# Redesigning a nanobody against a bacterial UBP-type domain

The target was a bacterial UBP-type domain-containing protein: MKCKHLSEIREVTPSADGCEECLKMGSTWVHLRLCLICGHVGCCDSSVNKHATKHFHSSKHPIMQSFEPGEDWRWCYVDQTEV

The starting nanobody, numbered sequentially along its chain, was: EVQLVESGGGLVQAGGSLRLSCAASGFTSTYSIDGWYRQAPGKQRVVVASILSNGRTFYSNSVKGRFTISRDNAKNTVYLQMNSLKPEDTAVYYCAKREYSFSGLRYYTYFYWGQGTQVTVSS

This is the structural model for those sequences.
Amino acid sequence: MKCKHLSEIREVTPSADGCEECLKMGSTWVHLRLCLICGHVGCCDSSVNKHATKHFHSSKHPIMQSFEPGEDWRWCYVDQTEV
Amino acid sequence: EVQLVESGGGLVQAGGSLRLSCAASGFTSTYSIDGWYRQAPGKQRVVVASILSNGRTFYSNSVKGRFTISRDNAKNTVYLQMNSLKPEDTAVYYCAKREYSFSGLRYYTYFYWGQGTQVTVSS
């Protein structure tokens, strides 16, 4: 295991059942991503707004996970690898 | 067995109100998010409102200020109070529950739907 950021993972409370920012602005998303540091729920990079990646840029929280049913993969934004 | 059963739909004049109920049974998970979704003819099902396990709520812009989601944990029932209804609110309304758990530093999520209740708003 090469990613040092896994130690930052916490048990979080998801912030919304949908992309938090898209819900506020009335926009749509394709897939949801959960920040494993603070619980932010944002939209994926295939979505128009890409809020999960924007959240990384503002917060520097390194680990996100898919928040889609049946998916359990995680991503480290800093190391740019699945973890 | 997991079940979600909606009730309270119907025909109403523009400007009127309806209260939808969603009775849940068979759920034993620790954490969930309850929500209301709607699907107008020829459109995708979209979220209308949600309520988190900690009581925090979210609304889509199209319904904010007019709709209120609430939950009665003693009755395992989630409500949607719909006020100032517009013809654009005409849709099949579905309640939904996302259950999730945290294990091995990963989240596992499951999503359940009710069968839907028709809401029709006439002008």

All structures and shifts in binding came from a model's predictions of each interface, not from measurements.

## CDR2 and the target's P14–D17 loop

The first mutant combined L52→N + Y59→L, and predicted binding was much stronger. The binder's L52 had rested against target S15 and A16. Asparagine kept the S15 contact and hydrogen-bonded to the backbone of P14 and S15, which a leucine side chain cannot do. Nearby, binder S50 gained a bond to the backbone of target D17, while the new L59 only grazed target L23. The polar fit seemed the likelier cause, though neither change was tested alone. This mutant became the current lead.

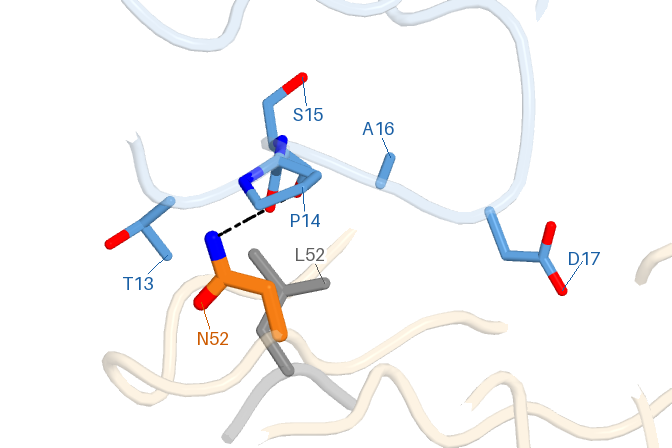
L52→N is shown beside target P14, S15 and A16, with the old side chain gray, the new one orange and target residues blue. Here and below, any dashes link polar atoms that lie close in one sampled model; the text counts only contacts that most of the models share.

## CDR3, CDR1 and the surface around target F67

With F102→L + Y107→V, predicted affinity fell sharply. Binder Y107 had lain against target V12, L34 and L36 and hydrogen-bonded to the V12 backbone. Valine retained only the L34 contact and a main-chain bond to target Q65. Leucine at 102 still met target E11 but lost I9. The smaller side chains probably left this hydrophobic surface poorly covered.

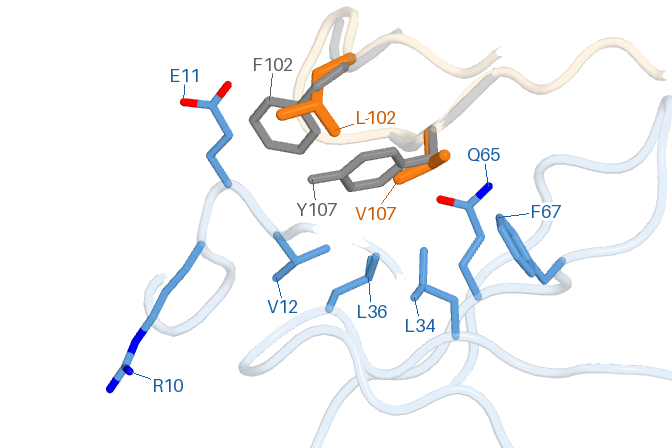
F102→L + Y107→V are shown with target E11, V12, L34, L36 and Q65.

The mutant D34→T + T109→V ranked far lower than the current lead, and the model could not place it reliably. Binder T109 had touched target F67, whereas binder D34 had no stable target contact. Losing the threonine hydroxyl or a structural role of the aspartate might have mattered, but the contacts could not settle this.

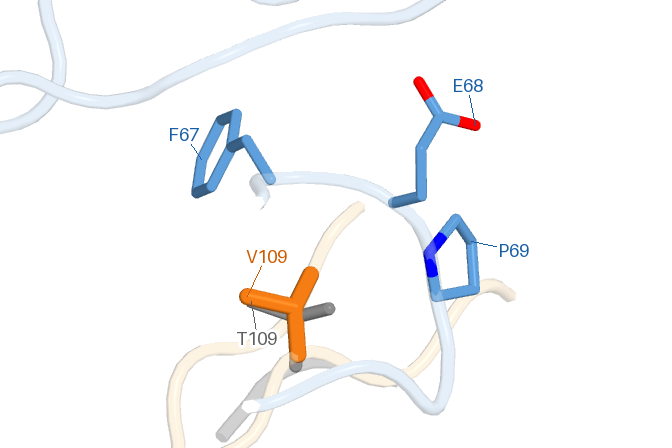
T109→V is overlaid on the lead's pose near target F67, E68 and P69.

Y31→R + D34→T greatly reduced predicted binding. No dependable pose emerged, and neither original residue had consistently touched the target, so direct contacts offered no explanation. Suspicion fell on D34→T, shared with the previous mutant, perhaps because the aspartate helped shape the binder's loops.

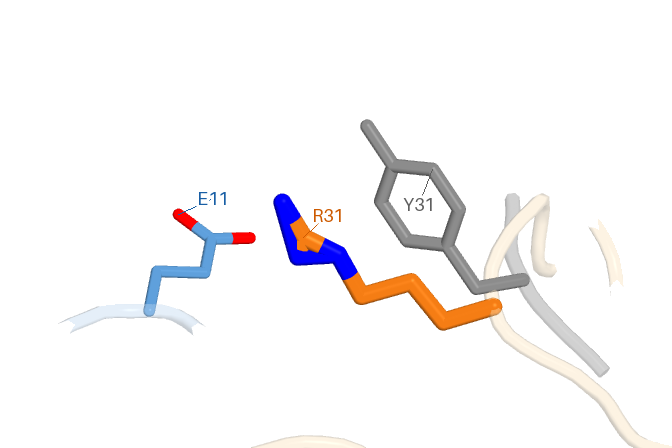
Y31→R is overlaid on the lead's pose beside target E11.

## Around target E11, P14 and D17

For N52→T + Y100→F, computed binding went down steeply. Threonine, shorter and branched, lost asparagine's bonds to the target backbone and merely brushed P14. The bond from binder S50 to target D17 also disappeared. Phenylalanine at 100 kept tyrosine's contact with target P14 and added F67, so the visible damage centered on position 52.

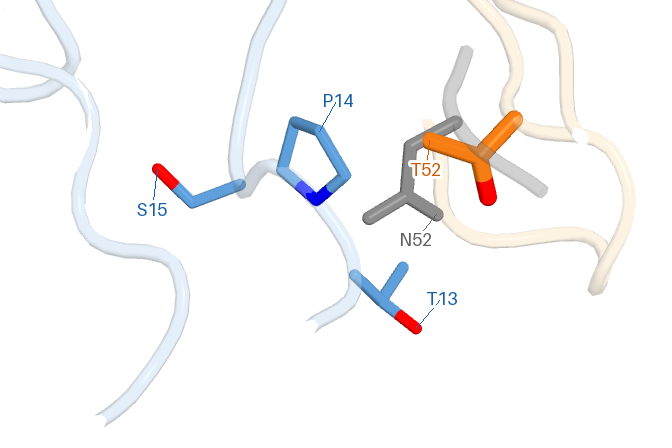
N52→T is shown beside target T13, P14 and S15.

Pairing I33→L + R98→S made predicted binding far weaker, with no credible placement on the target. Binder R98 had formed a salt bridge with target D17 and a hydrogen bond to the F67 backbone, while binder I33 had nestled against P14, A16, D17 and F67. Serine lacks arginine's charge and reach, a plausible cause, although leucine's different branching could also have contributed.

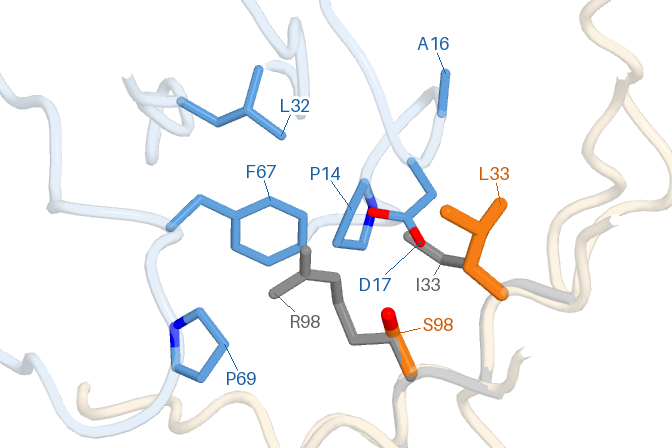
I33→L + R98→S are overlaid on the lead's pose near target P14, A16, D17 and F67.

With Y31→R + F111→Y, predicted affinity rose. Where binder Y31 had made no lasting contact, arginine formed a salt bridge with target E11. Tyrosine at 111 preserved the ring's contact with target D17, added a hydrogen bond to it and also touched P69. Each change supplied a partner for an acidic side chain, so either could have helped. Both were carried forward in the current lead, and the tolerance of R31 here further implicated D34→T in the earlier losses.

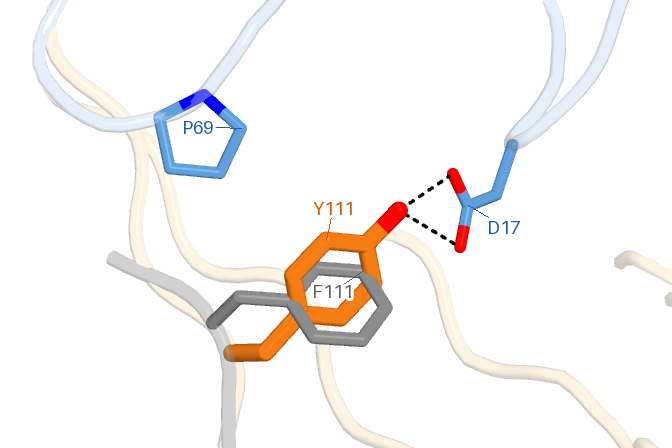
F111→Y is shown with target D17 and P69.

## CDR3 beside target L34 and Q65

Y107→N + T109→L ranked far below the current lead and yielded no trustworthy pose. Asparagine probably could not replace the broad contact of binder Y107 with target V12, P14, L34 and L36. Leucine may also have been too bulky where binder T109 had met target F67 and P69.

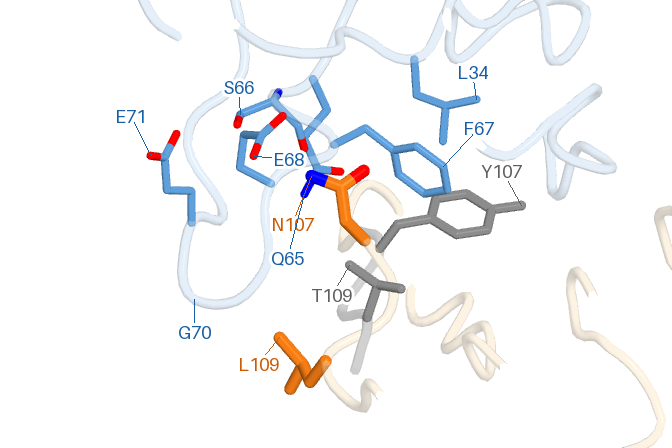
Y107→N + T109→L are overlaid on the lead's pose near target L34, Q65 and F67.

## The CDRs along the target's E11–D17 stretch

Applied to the current lead, N52→T + Y100→F lowered predicted affinity greatly. Threonine again gave up the backbone bonds to target P14 and S15, and binder S50 lost its bond to target D17. Binder F100 added a contact with target F67 and binder R31 gained a bond to the target's V12 backbone, but these evidently did not compensate.

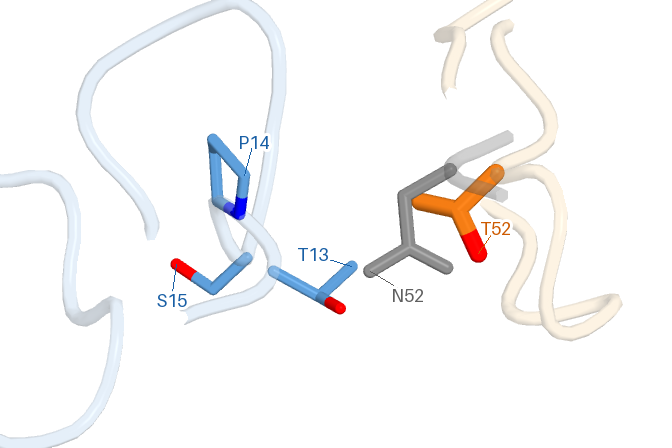
N52→T is drawn against target T13, P14 and S15.

Predicted binding was much weaker for R31→F + N52→Y. Phenylalanine could not keep the salt bridge to target E11 and lay against A16 instead. Tyrosine at 52 exchanged the backbone bonds for contacts with target D17, L23 and W29. These different partners suggested that the binder had shifted to accommodate the rings.

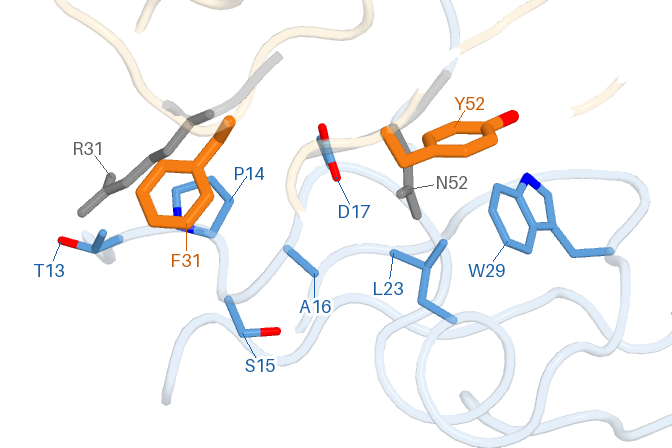
R31→F + N52→Y are shown near target A16, D17, L23 and W29, with the lead overlaid on the mutant's pose.

After Y107→S + Y111→F, computed binding dropped a long way, and the binder's position became uncertain. Serine removed the ring that had covered the target's hydrophobic patch, while phenylalanine removed the hydroxyl that had bonded to target D17. The result fitted a need for a large side chain at 107, though that position never changed alone.

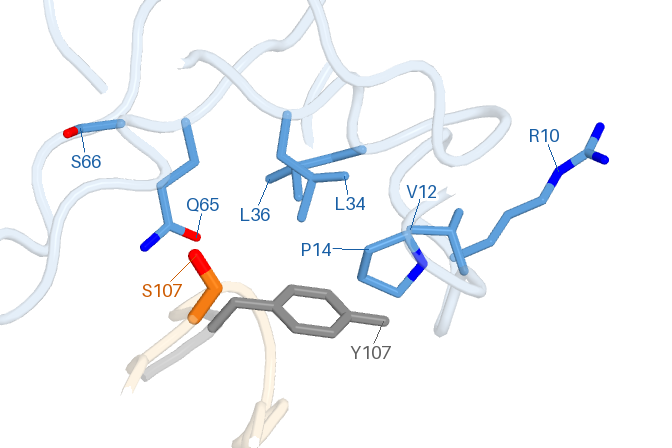
Y107→S is overlaid on the lead's pose among target V12, P14, L34 and L36.

N52→L + L59→Y restored the starting residues at both positions, and predicted binding was greatly reduced. Leucine at 52 touched target A16 but offered no side-chain hydrogen bonds, and the link from binder S50 to target D17 vanished. Binder Y59 made no consistent contact. This mirrored the first mutant and again suggested that the target's exposed backbone favored an amide partner.

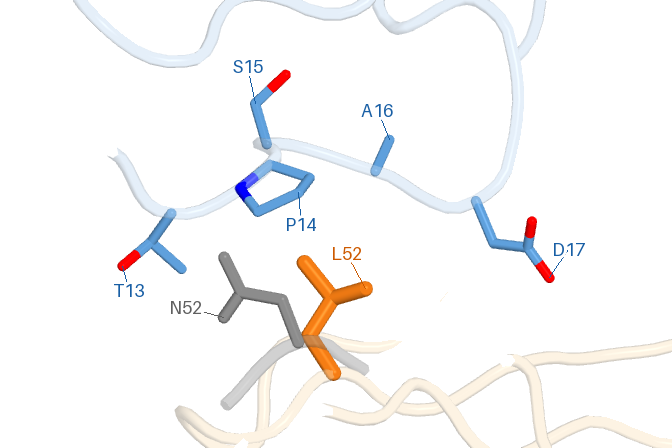
N52→L is shown beside target P14, S15 and A16.

## Position 98 at the base of CDR3

The mutant R98→Y + R106→W ranked much lower. Binder R98 had linked target D17 and F67, while binder R106 had bonded to the backbone of target D72, despite lying near the target's like-charged R74. Tyrosine now met target E71, and tryptophan met D45 and K50. Any relief from repulsion was apparently outweighed as the loop left its original partners.

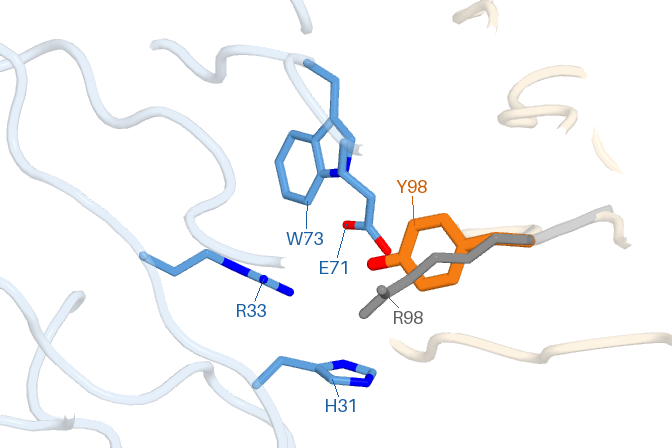
R98→Y is shown near target H31, R33, E71 and W73, with the lead overlaid on the mutant's pose.

Predicted affinity fell steeply with L59→V + R98→Y. Valine lost only a glancing contact with target L23, whereas tyrosine lost the D17 salt bridge and settled against target L23 and W29. Tyrosine's different locations in these two mutants suggested that R98 had helped fix the binder's orientation.

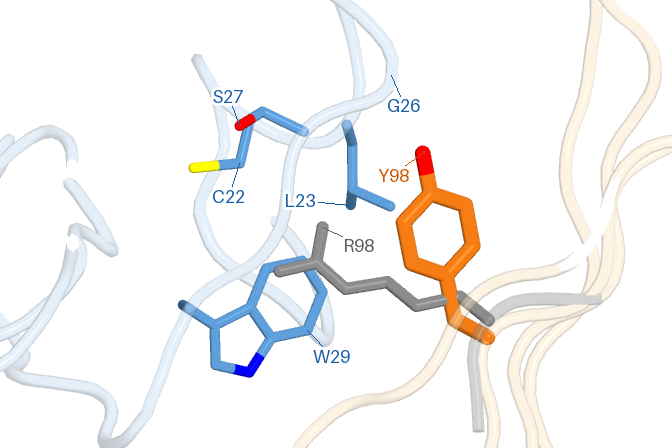
R98→Y is shown near target L23, G26 and W29, with the lead overlaid on the mutant's pose.

## CDR1 and CDR2 beside target A16

For R31→Y + N52→T, computed binding went down. The salt bridge to target E11 disappeared, and threonine only skimmed target P14, S15 and A16. The decline was milder than with N52→T + Y100→F, hinting that removing the hydroxyl of binder Y100 had carried its own cost, one the contacts did not explain.

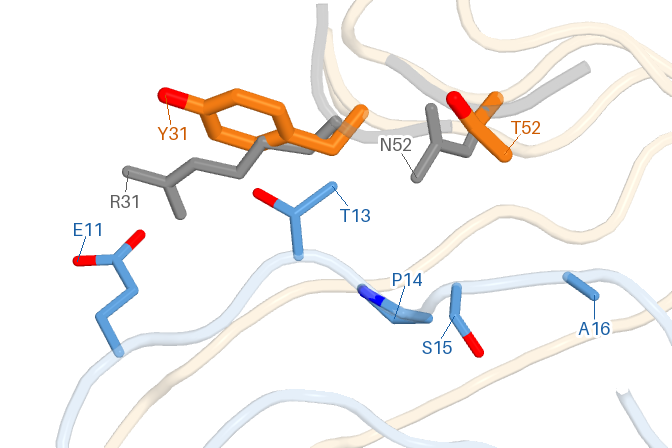
R31→Y + N52→T are shown with target E11, P14, S15 and A16.

I33→H + S50→R left predicted binding much weaker. Histidine gained a hydrogen bond to the target's P14 backbone but lost F67, and arginine added a salt bridge to target D17. Meanwhile, binder N52 lost its bond to target P14, and binder V47 parted from target W29. The larger side chains seemed to make their new bonds at the expense of the surrounding fit.

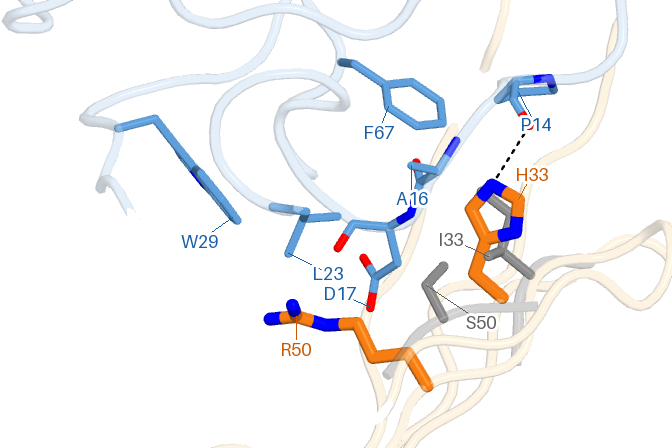
I33→H + S50→R are shown with target P14, D17, L23, W29 and F67.

## The whole interface

The best design carried Y31→R + L52→N + Y59→L + F111→Y and ranked far higher than the start, with a confidently predicted interface. Its sequence was: EVQLVESGGGLVQAGGSLRLSCAASGFTSTRSIDGWYRQAPGKQRVVVASINSNGRTFLSNSVKGRFTISRDNAKNTVYLQMNSLKPEDTAVYYCAKREYSFSGLRYYTYYYWGQGTQVTVSS

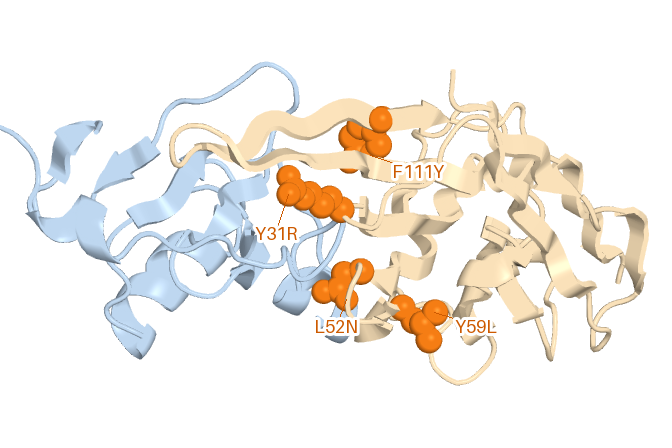
The final complex is shown with the target pale blue, the binder pale orange and side chains that differ from the start as orange spheres.

The predictions favored well-placed polar partners for the target's E11–D17 loop. On the binder, these were asparagine at 52 for the P14 and S15 backbone, arginine at 31 for E11, and Y37, S50, R98 and Y111 around D17. They also favored aromatic rings at binder positions 102 and 107 over target I9, V12, L34 and L36, with binder I33 and T109 against target F67.

Because changes came in pairs, individual roles remained inferences. Within that limit, the predictions argued against shrinking the binder's CDR3 aromatics, replacing its N52 or R98, or crowding positions 33 and 50, even for an extra salt bridge. They also favored keeping binder D34, although it made no steady contact with the target.